# Editing a minibinder against a pyridoxamine 5'-phosphate oxidase domain

The surface this binder covered was a largely acidic patch on a pyridoxamine 5'-phosphate oxidase N-terminal domain-containing protein from Pseudonocardiaceae. It comprised two helical stretches joined by a loop, the end of the C-terminal helix with its short tail, and some arginines from near the N-terminus.

Target sequence: MGLSEATGRAIEILRANRYTALATQDAGGPWVAVVGHIAMAPDKLYFVSRHVSRHGTAVRAEPRVAGVIYDSTVELDKADGIQFAGLCRETEANDALLRRFLDRAADQLADSVEEELAAFHANDEFRLYEITVTTAYVLDQQAWAEEGIDSREDVDVATLFAAVESDFAA

Starting binder, 79 residues: MTEYGLRYHLFKALRKVKKIAKESGSPIQMFAYKIAKQAVKKNPKEESLEAVKKFLDSGDYSEDSFVALAEEVAENAAQ

The two are predicted to dock like this:
Amino acid sequence: MGLSEATGRAIEILRANRYTALATQDAGGPWVAVVGHIAMAPDKLYFVSRHVSRHGTAVRAEPRVAGVIYDSTVELDKADGIQFAGLCRETEANDALLRRFLDRAADQLADSVEEELAAFHANDEFRLYEITVTTAYVLDQQAWAEEGIDSREDVDVATLFAAVESDFAA
Amino acid sequence: MTEYGLRYHLFKALRKVKKIAKESGSPIQMFAYKIAKQAVKKNPKEESLEAVKKFLDSGDYSEDSFVALAEEVAENAAQ
Repeated sequence: MGLSEATGRAIEILRANRYTALATQDAGGPWVAVVGHIAMAPDKLYFVSRHVSRHGTAVRAEPRVAGVIYDSTVELDKADGIQFAGLCRETEANDALLRRFLDRAADQLADSVEEELAAFHANDEFRLYEITVTTAYVLDQQAWAEEGIDSREDVDVATLFAAVESDFAA
Repeated sequence: MTEYGLRYHLFKALRKVKKIAKESGSPIQMFAYKIAKQAVKKNPKEESLEAVKKFLDSGDYSEDSFVALAEEVAENAAQ
């Protein structure tokens, strides 16, 4: 089972970039917020936000979300990004899941997972959110470069997340 | 190892180093840890992960051992 070139590019983008620009919708219209994501196989992105945030409030009523993950610092001829759609929800209390999230955020943490877990619980404003990614795409770079056609290539979501999941095995 | 995986494992190992330094109460150990962390953040290397693991396995957590670790990790990051 071969890895498509598009899925390979998505893997590298997800490995290199920590933030999702997440689009939500409420009665005031579309809203975009930057969230720090942690990927978990087979199809999940997790992030922490305050439950009173506009995006946290919005997903309660409308769980359909979209997002993009990209490197804004690359030169134009290397520009690309994962565009995705999914369903976002506030997770129920689950210390095992929260510990896994905190463990994977290791390069961002100053303290032990247990200290961070205690801090999370001490501040009643934070919640863990789960995005189930249903579809994902990257830019069709050849069509853009050669024909000026702004089209996307499908990414195999399960393959993408499985590849990134393997980075935590060791 | 991918850079993504290397950062994950290296920072996970460095949390153990921080815990040792914090429990010792030694300002020298804590400073050495911070130098190592900054170097790893700038330029993670597999050699640094090996050095941190060897340090942790050694059981020798003297101030001299901490300084030696920080120097090795910083030297690795400079390459």

All the structures and effects on binding described here were computed, and none was measured.

The starting binder lay with its first helix across the patch. At one end, its T2 and H9 hydrogen-bonded to target D167, and its Y4 rested against target R15, V164, D167 and F168. In the middle, binder Y8, K12 and R15 converged on target D103, while F11 covered target A106 and D107. Further along, binder K18 and K22 formed salt bridges with target D111 and E115.

Each variant was built on, and compared with, the best design up to that point, which I call the reference.

## T2G

T2G, applied to the starting design, yielded a binder predicted to be tighter, and it became the reference. Threonine in the binder's N-terminal loop had hydrogen-bonded to target D167, and glycine kept that link through its backbone.

The neighbours rearranged. Binder M1 settled against target D167 and binder R7 against target D107, while binder Y4 left target R15, V164 and D167 for R18. Glycine's flexibility may have allowed this reseating, which would make the benefit a property of this particular arrangement.

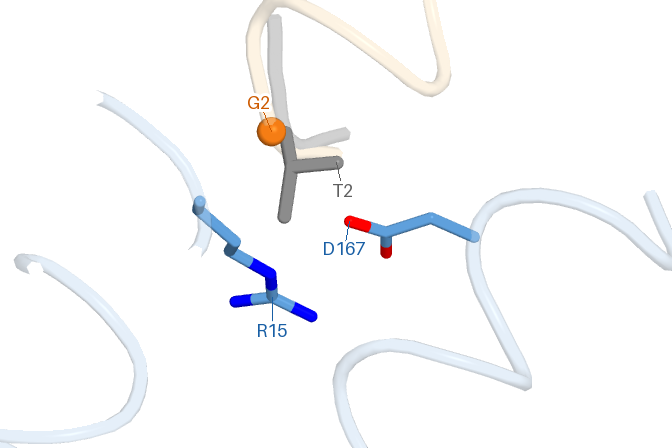
T2G near target R15 and D167, with the old binder laid onto the new pose; in the close-ups the old side chain is gray, the new one orange and target residues blue. In every panel, a dashed line is a polar contact in that particular model; the discussion ignores those that don't recur across predictions.

## G5R

The G5R variant's predicted affinity fell sharply. Binder G5, in the first helix, had only grazed target D167 and F168. An arginine beside an aspartate sounds attractive, but this variant could not be placed reliably on the target, so there were no new contacts to interpret. Perhaps the long side chain could not be accommodated with the surrounding residues as they stood.

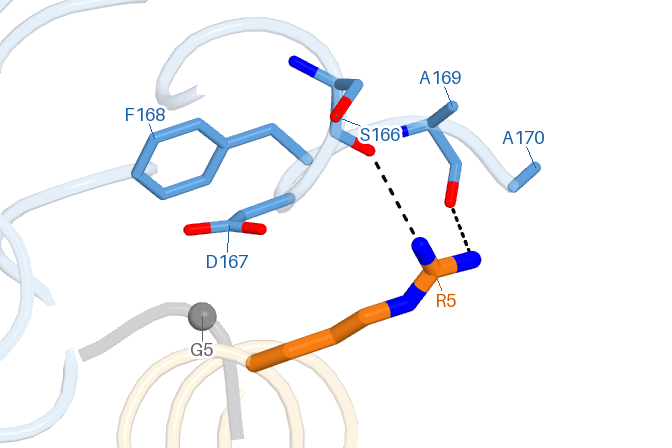
G5R beside target S166, D167, F168, A169 and A170.

## E3D, R7Y and F11A

With E3D, R7Y and F11A together, the binding outlook was likely negative. All lay in the first helix. Binder E3 had been marginal, brushing target R15, but R7 and F11 both leaned on target D107, with R7 forming a salt bridge to it.

The variant had no dependable pose. Losing both the charge pair and the aromatic cover at D107 is a plausible cause, although the edits were not separated.

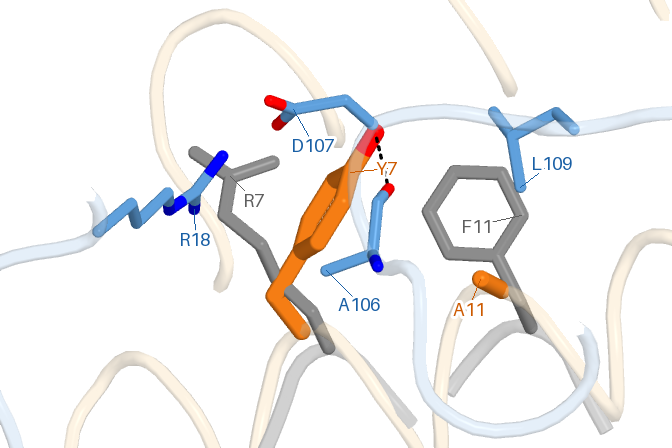
R7Y and F11A with target R18, A106, D107 and L109.

## G2I, Y4E and R15I

The binder bearing G2I, Y4E and R15I was predicted to underperform the reference by a wide margin. Binder G2 had made the backbone bond to target D167, Y4 had lain against target N17 and R18, and binder R15 had hydrogen-bonded to the backbone of target D111.

Isoleucine cannot donate that last bond, and glutamate offers no ring. With both ends of the interface altered and the docking uncertain, I could not assign the loss to one edit.

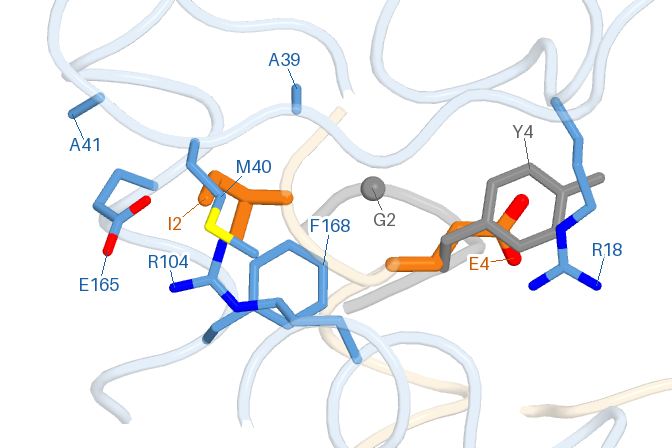
Y4E and G2I, with the variant laid onto the earlier design's pose, among target residues including R18, R104, E165 and F168.

## G5I

Engineered into the reference, G5I loosened predicted binding. The glycine's slight contact with target D167 and F168 gave way to a complex that could not be modelled with confidence. As with arginine, added bulk may have been awkward in this setting, and a branched hydrocarbon has nothing to offer a carboxylate in return.

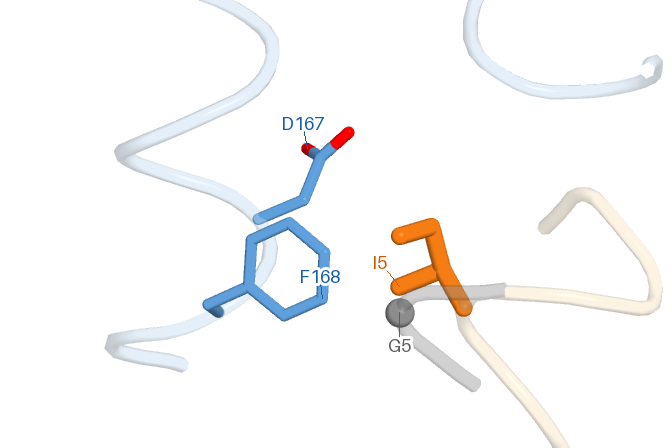
G5I next to target D167 and F168.

## K18R

K18R yielded a binder predicted to be about equivalent to the reference, and it was not kept. The lysine, in the first helix, had formed a salt bridge with target D111, whereas the arginine only skimmed that residue.

Elsewhere, binder K37 came to rest against target D111, and binder R7 moved close to the like charge of target R18. The level result suggested that this particular salt bridge was dispensable, or that the new contact made up for it.

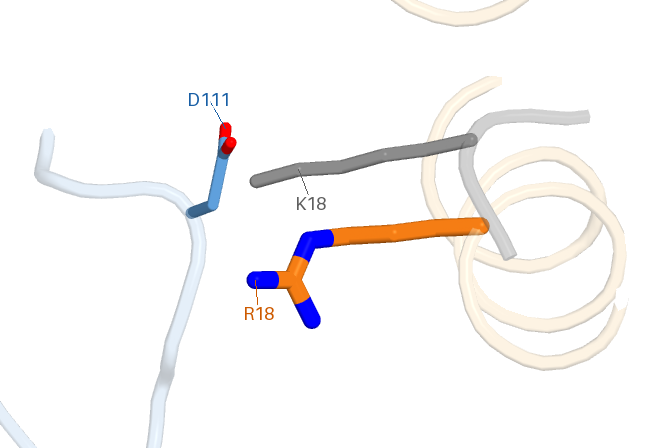
Binder edit K18R beside target D111.

## Y4E

On its own, Y4E decreased predicted affinity. The tyrosine had rested against target N17 and R18, and with glutamate the binder no longer found a convincing position. An acid might have been expected to pair with the arginine, but a ring seemed more useful here, perhaps because it gave the neighbouring side chains a flat face to lie against.

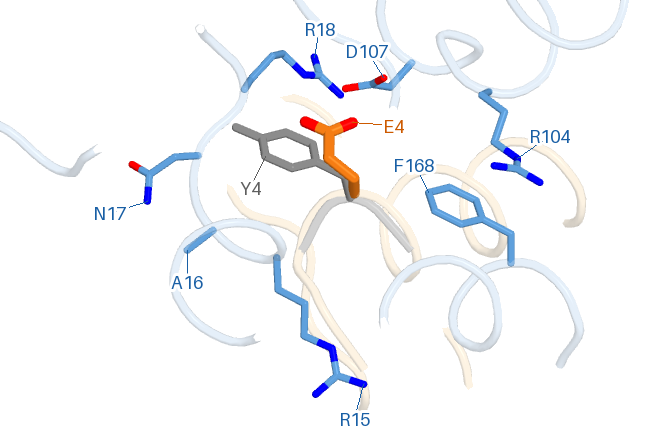
Y4E, with the variant laid onto the earlier design's pose, among target residues including R15, N17, R18, R104 and F168.

## H9N

For H9N, the binding outlook was likely negative, and strongly so. This histidine in the binder's first helix had hydrogen-bonded to the backbone of target D167 and lain against F168. Asparagine can also donate a hydrogen bond, but it is shorter and not aromatic. No reliable pose emerged, so I could only infer that being polar was not enough at this position.

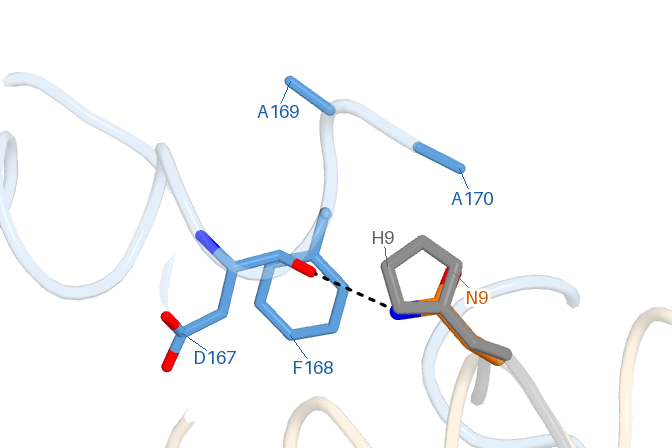
H9N with target D167, F168, A169 and A170.

## R15W

The binder bearing R15W fell far below the reference in predicted binding. Its arginine had reached the backbone of target D111, in the loop between the two helical stretches. A flexible, positive side chain with several hydrogen-bond donors suits such an acidic loop, and a rigid indole is probably a poor substitute. The variant's placement was too uncertain to show what the tryptophan did.

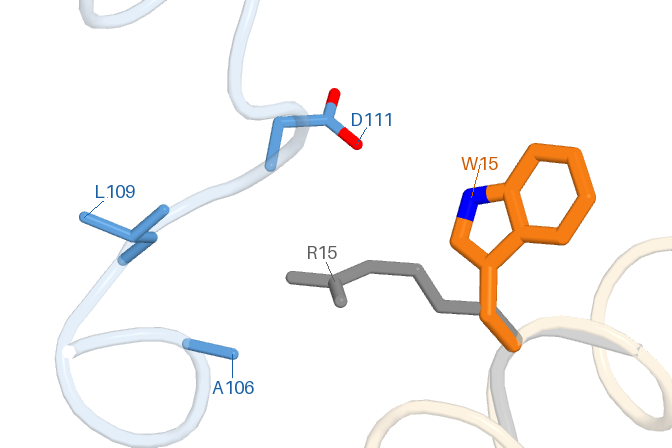
Binder edit R15W, with the variant laid onto the earlier design's pose, near target A106, L109 and D111.

## M1Q

Introduced into the reference, M1Q greatly loosened predicted binding. The binder's terminal methionine had leaned on target D167, and the glutamine variant lacked a trustworthy pose. That modest contact did not readily explain so large a loss.

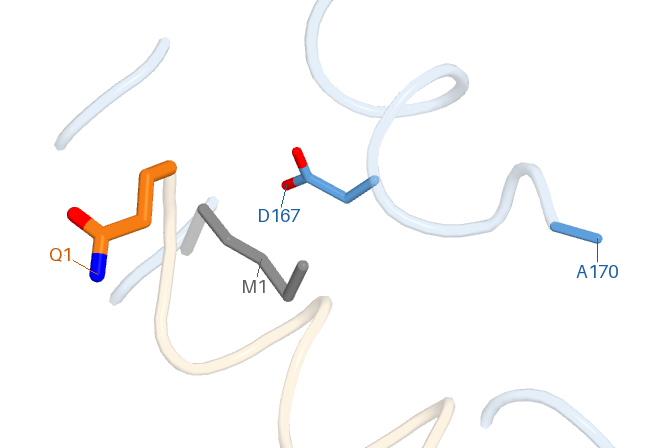
M1Q near target D167 and A170.

## Y4H

Y4H yielded a binder predicted to be tighter, and it joined T2G in the new reference. Tyrosine had simply lain against target N17 and R18. Histidine stayed against R18, hydrogen-bonded to it and to the backbone of target R104, and also touched target F168.

The smaller ring, with nitrogens able to donate or accept, apparently suited a site that was both polar and aromatic. The gain came despite the loss of the salt bridge between binder K18 and target D111.

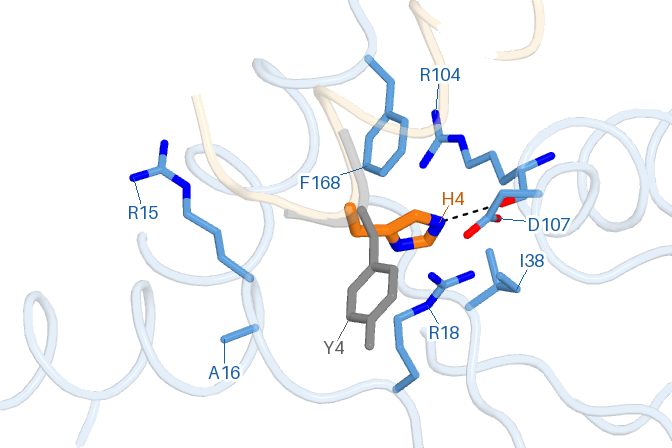
Y4H among target residues including R15, R18, R104, D107 and F168.

## K19L

The K19L variant's predicted affinity decreased. Neither lysine nor leucine at this position in the first helix kept any lasting contact with the target, so the contacts did not explain the drop.

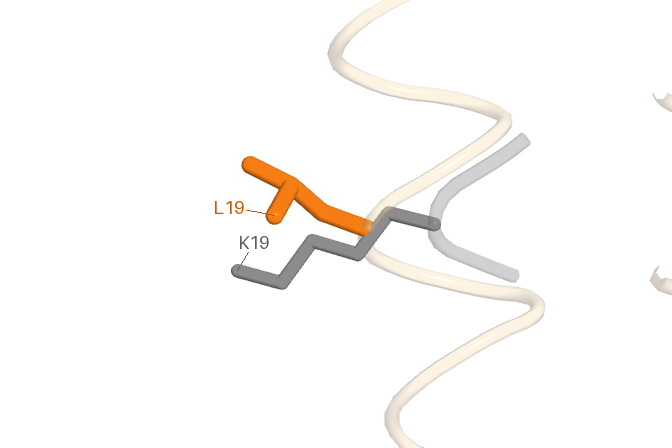
K19L, with no target residue near enough to be drawn.

## G2E, E3P and K41L

With G2E, E3P and K41L combined, the binding outlook was likely very negative. Binder G2 had bonded through its backbone to target D167, while E3 and K41, the latter in the second helix, had made only glancing contact with target R15 and D107, respectively.

The variant's docking was unresolved. Glutamate may have been repelled by D167, or proline may have altered the start of the helix, but no edit was tested alone.

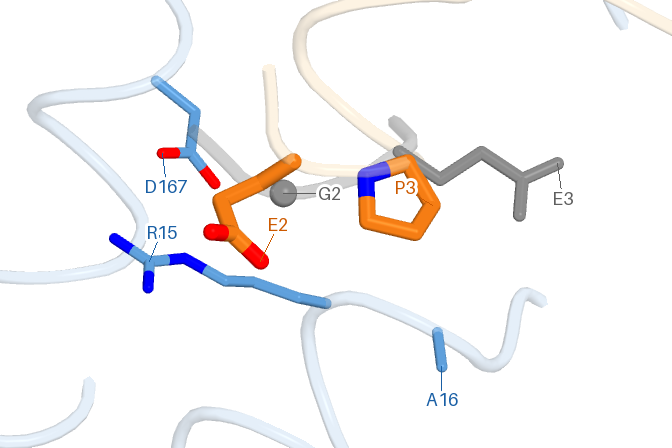
G2E and E3P with target R15, A16 and D167.

## G2T, G5R and K37Y

The binder bearing G2T, G5R and K37Y far outperformed the reference in predicted binding and replaced it. The pose shifted. The restored T2 hydrogen-bonded to target D167, as glycine's backbone had, and also rested against target R15. Where G5 had hardly made contact, R5 lay along target D167 and hydrogen-bonded to the backbone of A169 and A170. In the second helix, Y37 lightly touched target D107 and A110, whereas K37 had had no persistent partner.

Binder H4 let go of target R18 to sit against target R15 and D167, hydrogen-bonding to the latter, and binder M1 left D167.

An arginine is well suited to the exposed carbonyls at the end of a helix. Yet G5R alone had been very damaging, and threonine at position 2 had earlier lost to glycine. Their value evidently depended on context, which now included H4, Y37 and the shifted pose, so the credit belonged to the combination.

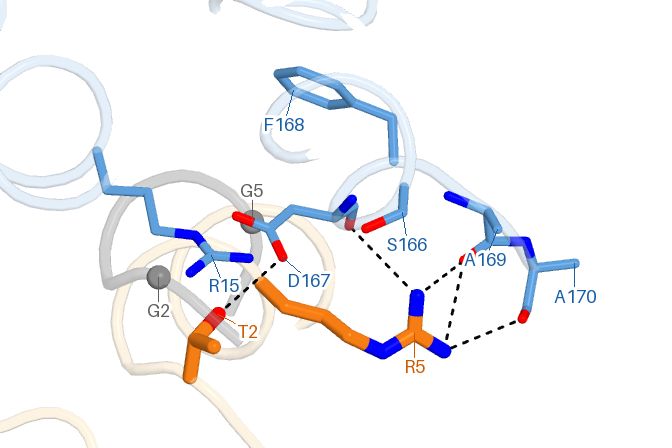
G5R and G2T with target R15, S166, D167, F168, A169 and A170.

## Y8T

Engineered into this reference, Y8T severely loosened predicted binding. The tyrosine, in the binder's first helix, had hydrogen-bonded to target D103 and lain against D103, R104 and F168, bridging two separate segments of the target. Threonine keeps a hydroxyl but probably cannot span that gap, and the variant had no well-defined pose.

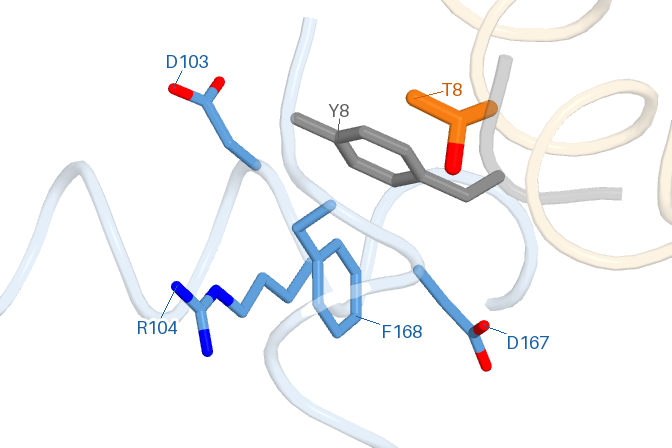
Y8T with target D103, R104, D167 and F168.

## K19L

K19L, applied to the current reference, yielded a binder predicted to be about equivalent, and it was not kept. The lysine had no lasting contact, and the leucine just brushed target E115. Position 19 appeared peripheral, with leucine offering no advantage in either background.

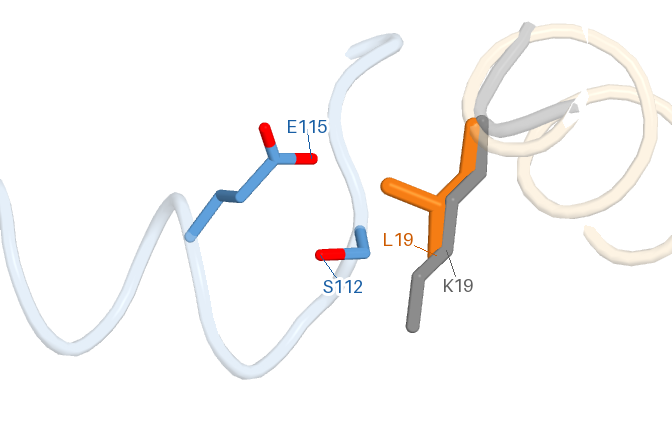
K19L near target S112 and E115.

## H4Y, R5A and H9R

With H4Y, R5A and H9R together, predicted affinity decreased steeply. Binder Y4 kept histidine's contacts with target R15, D167 and F168 and added V164, but lost the hydrogen bond to D167. Binder A5 still touched target D167 but could not bond to the backbone of A169 and A170. Binder H9 had bonded to the backbone of target A169 and rested on A170, and R9 instead bonded to the backbone of D167, A169 and A170.

The new arginine thus took over the tail's backbone without rescuing the variant. The bonds lost at positions 4 and 5 may have mattered more, though these edits were not isolated here.

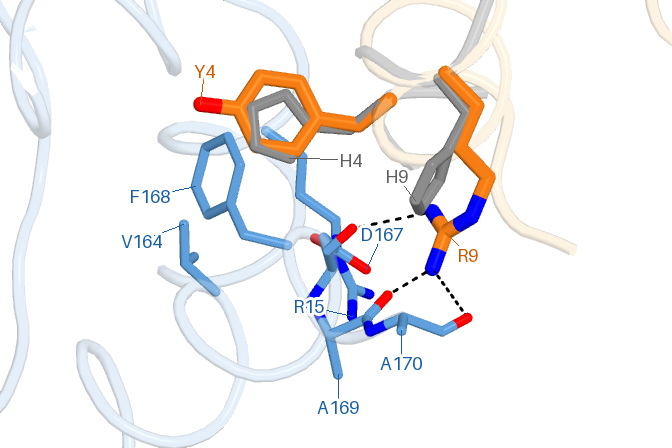
H4Y and H9R with target R15, V164, D167, F168, A169 and A170.

## The resulting design

The best design overall came from the G2T, G5R and K37Y variant. Position 2 had returned to threonine, so it differed from the start by Y4H, G5R and K37Y. Its predicted binding was far better than the starting binder's, and its interface was modelled with confidence.

Final sequence: MTEHRLRYHLFKALRKVKKIAKESGSPIQMFAYKIAYQAVKKNPKEESLEAVKKFLDSGDYSEDSFVALAEEVAENAAQ

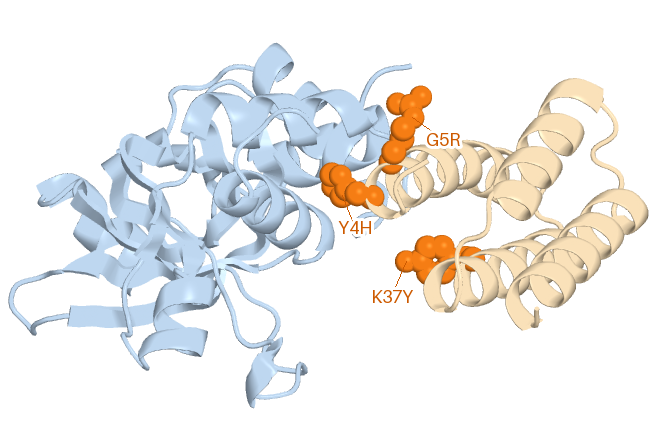
The whole final complex, with the target pale blue, the binder pale orange and the side chains that differ from the start as orange spheres.

## What this target wants from a binder

The predictions favored a helix that held the target's C-terminal end with hydrogen bonds and rings. That meant histidine at binder position 4, against target R15, D167 and F168, and histidine at 9, against the tail. Arginine at 5, reaching the backbone of target A169 and A170, was favored only in company with T2, H4 and Y37. In the centre, the predictions favored tyrosine at 8 to bridge target D103, R104 and F168.

Along the acidic stretch, the favored design was mostly basic. Binder R15 bonded to the backbone of target L102, D103, L109 and D111, and R7 paired with target D107, beside the aromatic cover of F11. Binder K12 paired with target D103, K18 with D111, and K22 with D111 and E115. R7 and F11 were changed only jointly, and K12 and K22 never, so their individual importance remained open. Positions 18 and 19 offered no gain from the edits tried.

The predictions argued against an acid at binder position 4, a small polar residue at 8 or 9, and a bulky hydrophobe at 15, as well as against isoleucine at 5 and glutamine at 1 in the background where they were tried. Near the binder's N-terminus, they favored judging residues in combination, since the same side chain could fare very differently when its neighbours changed.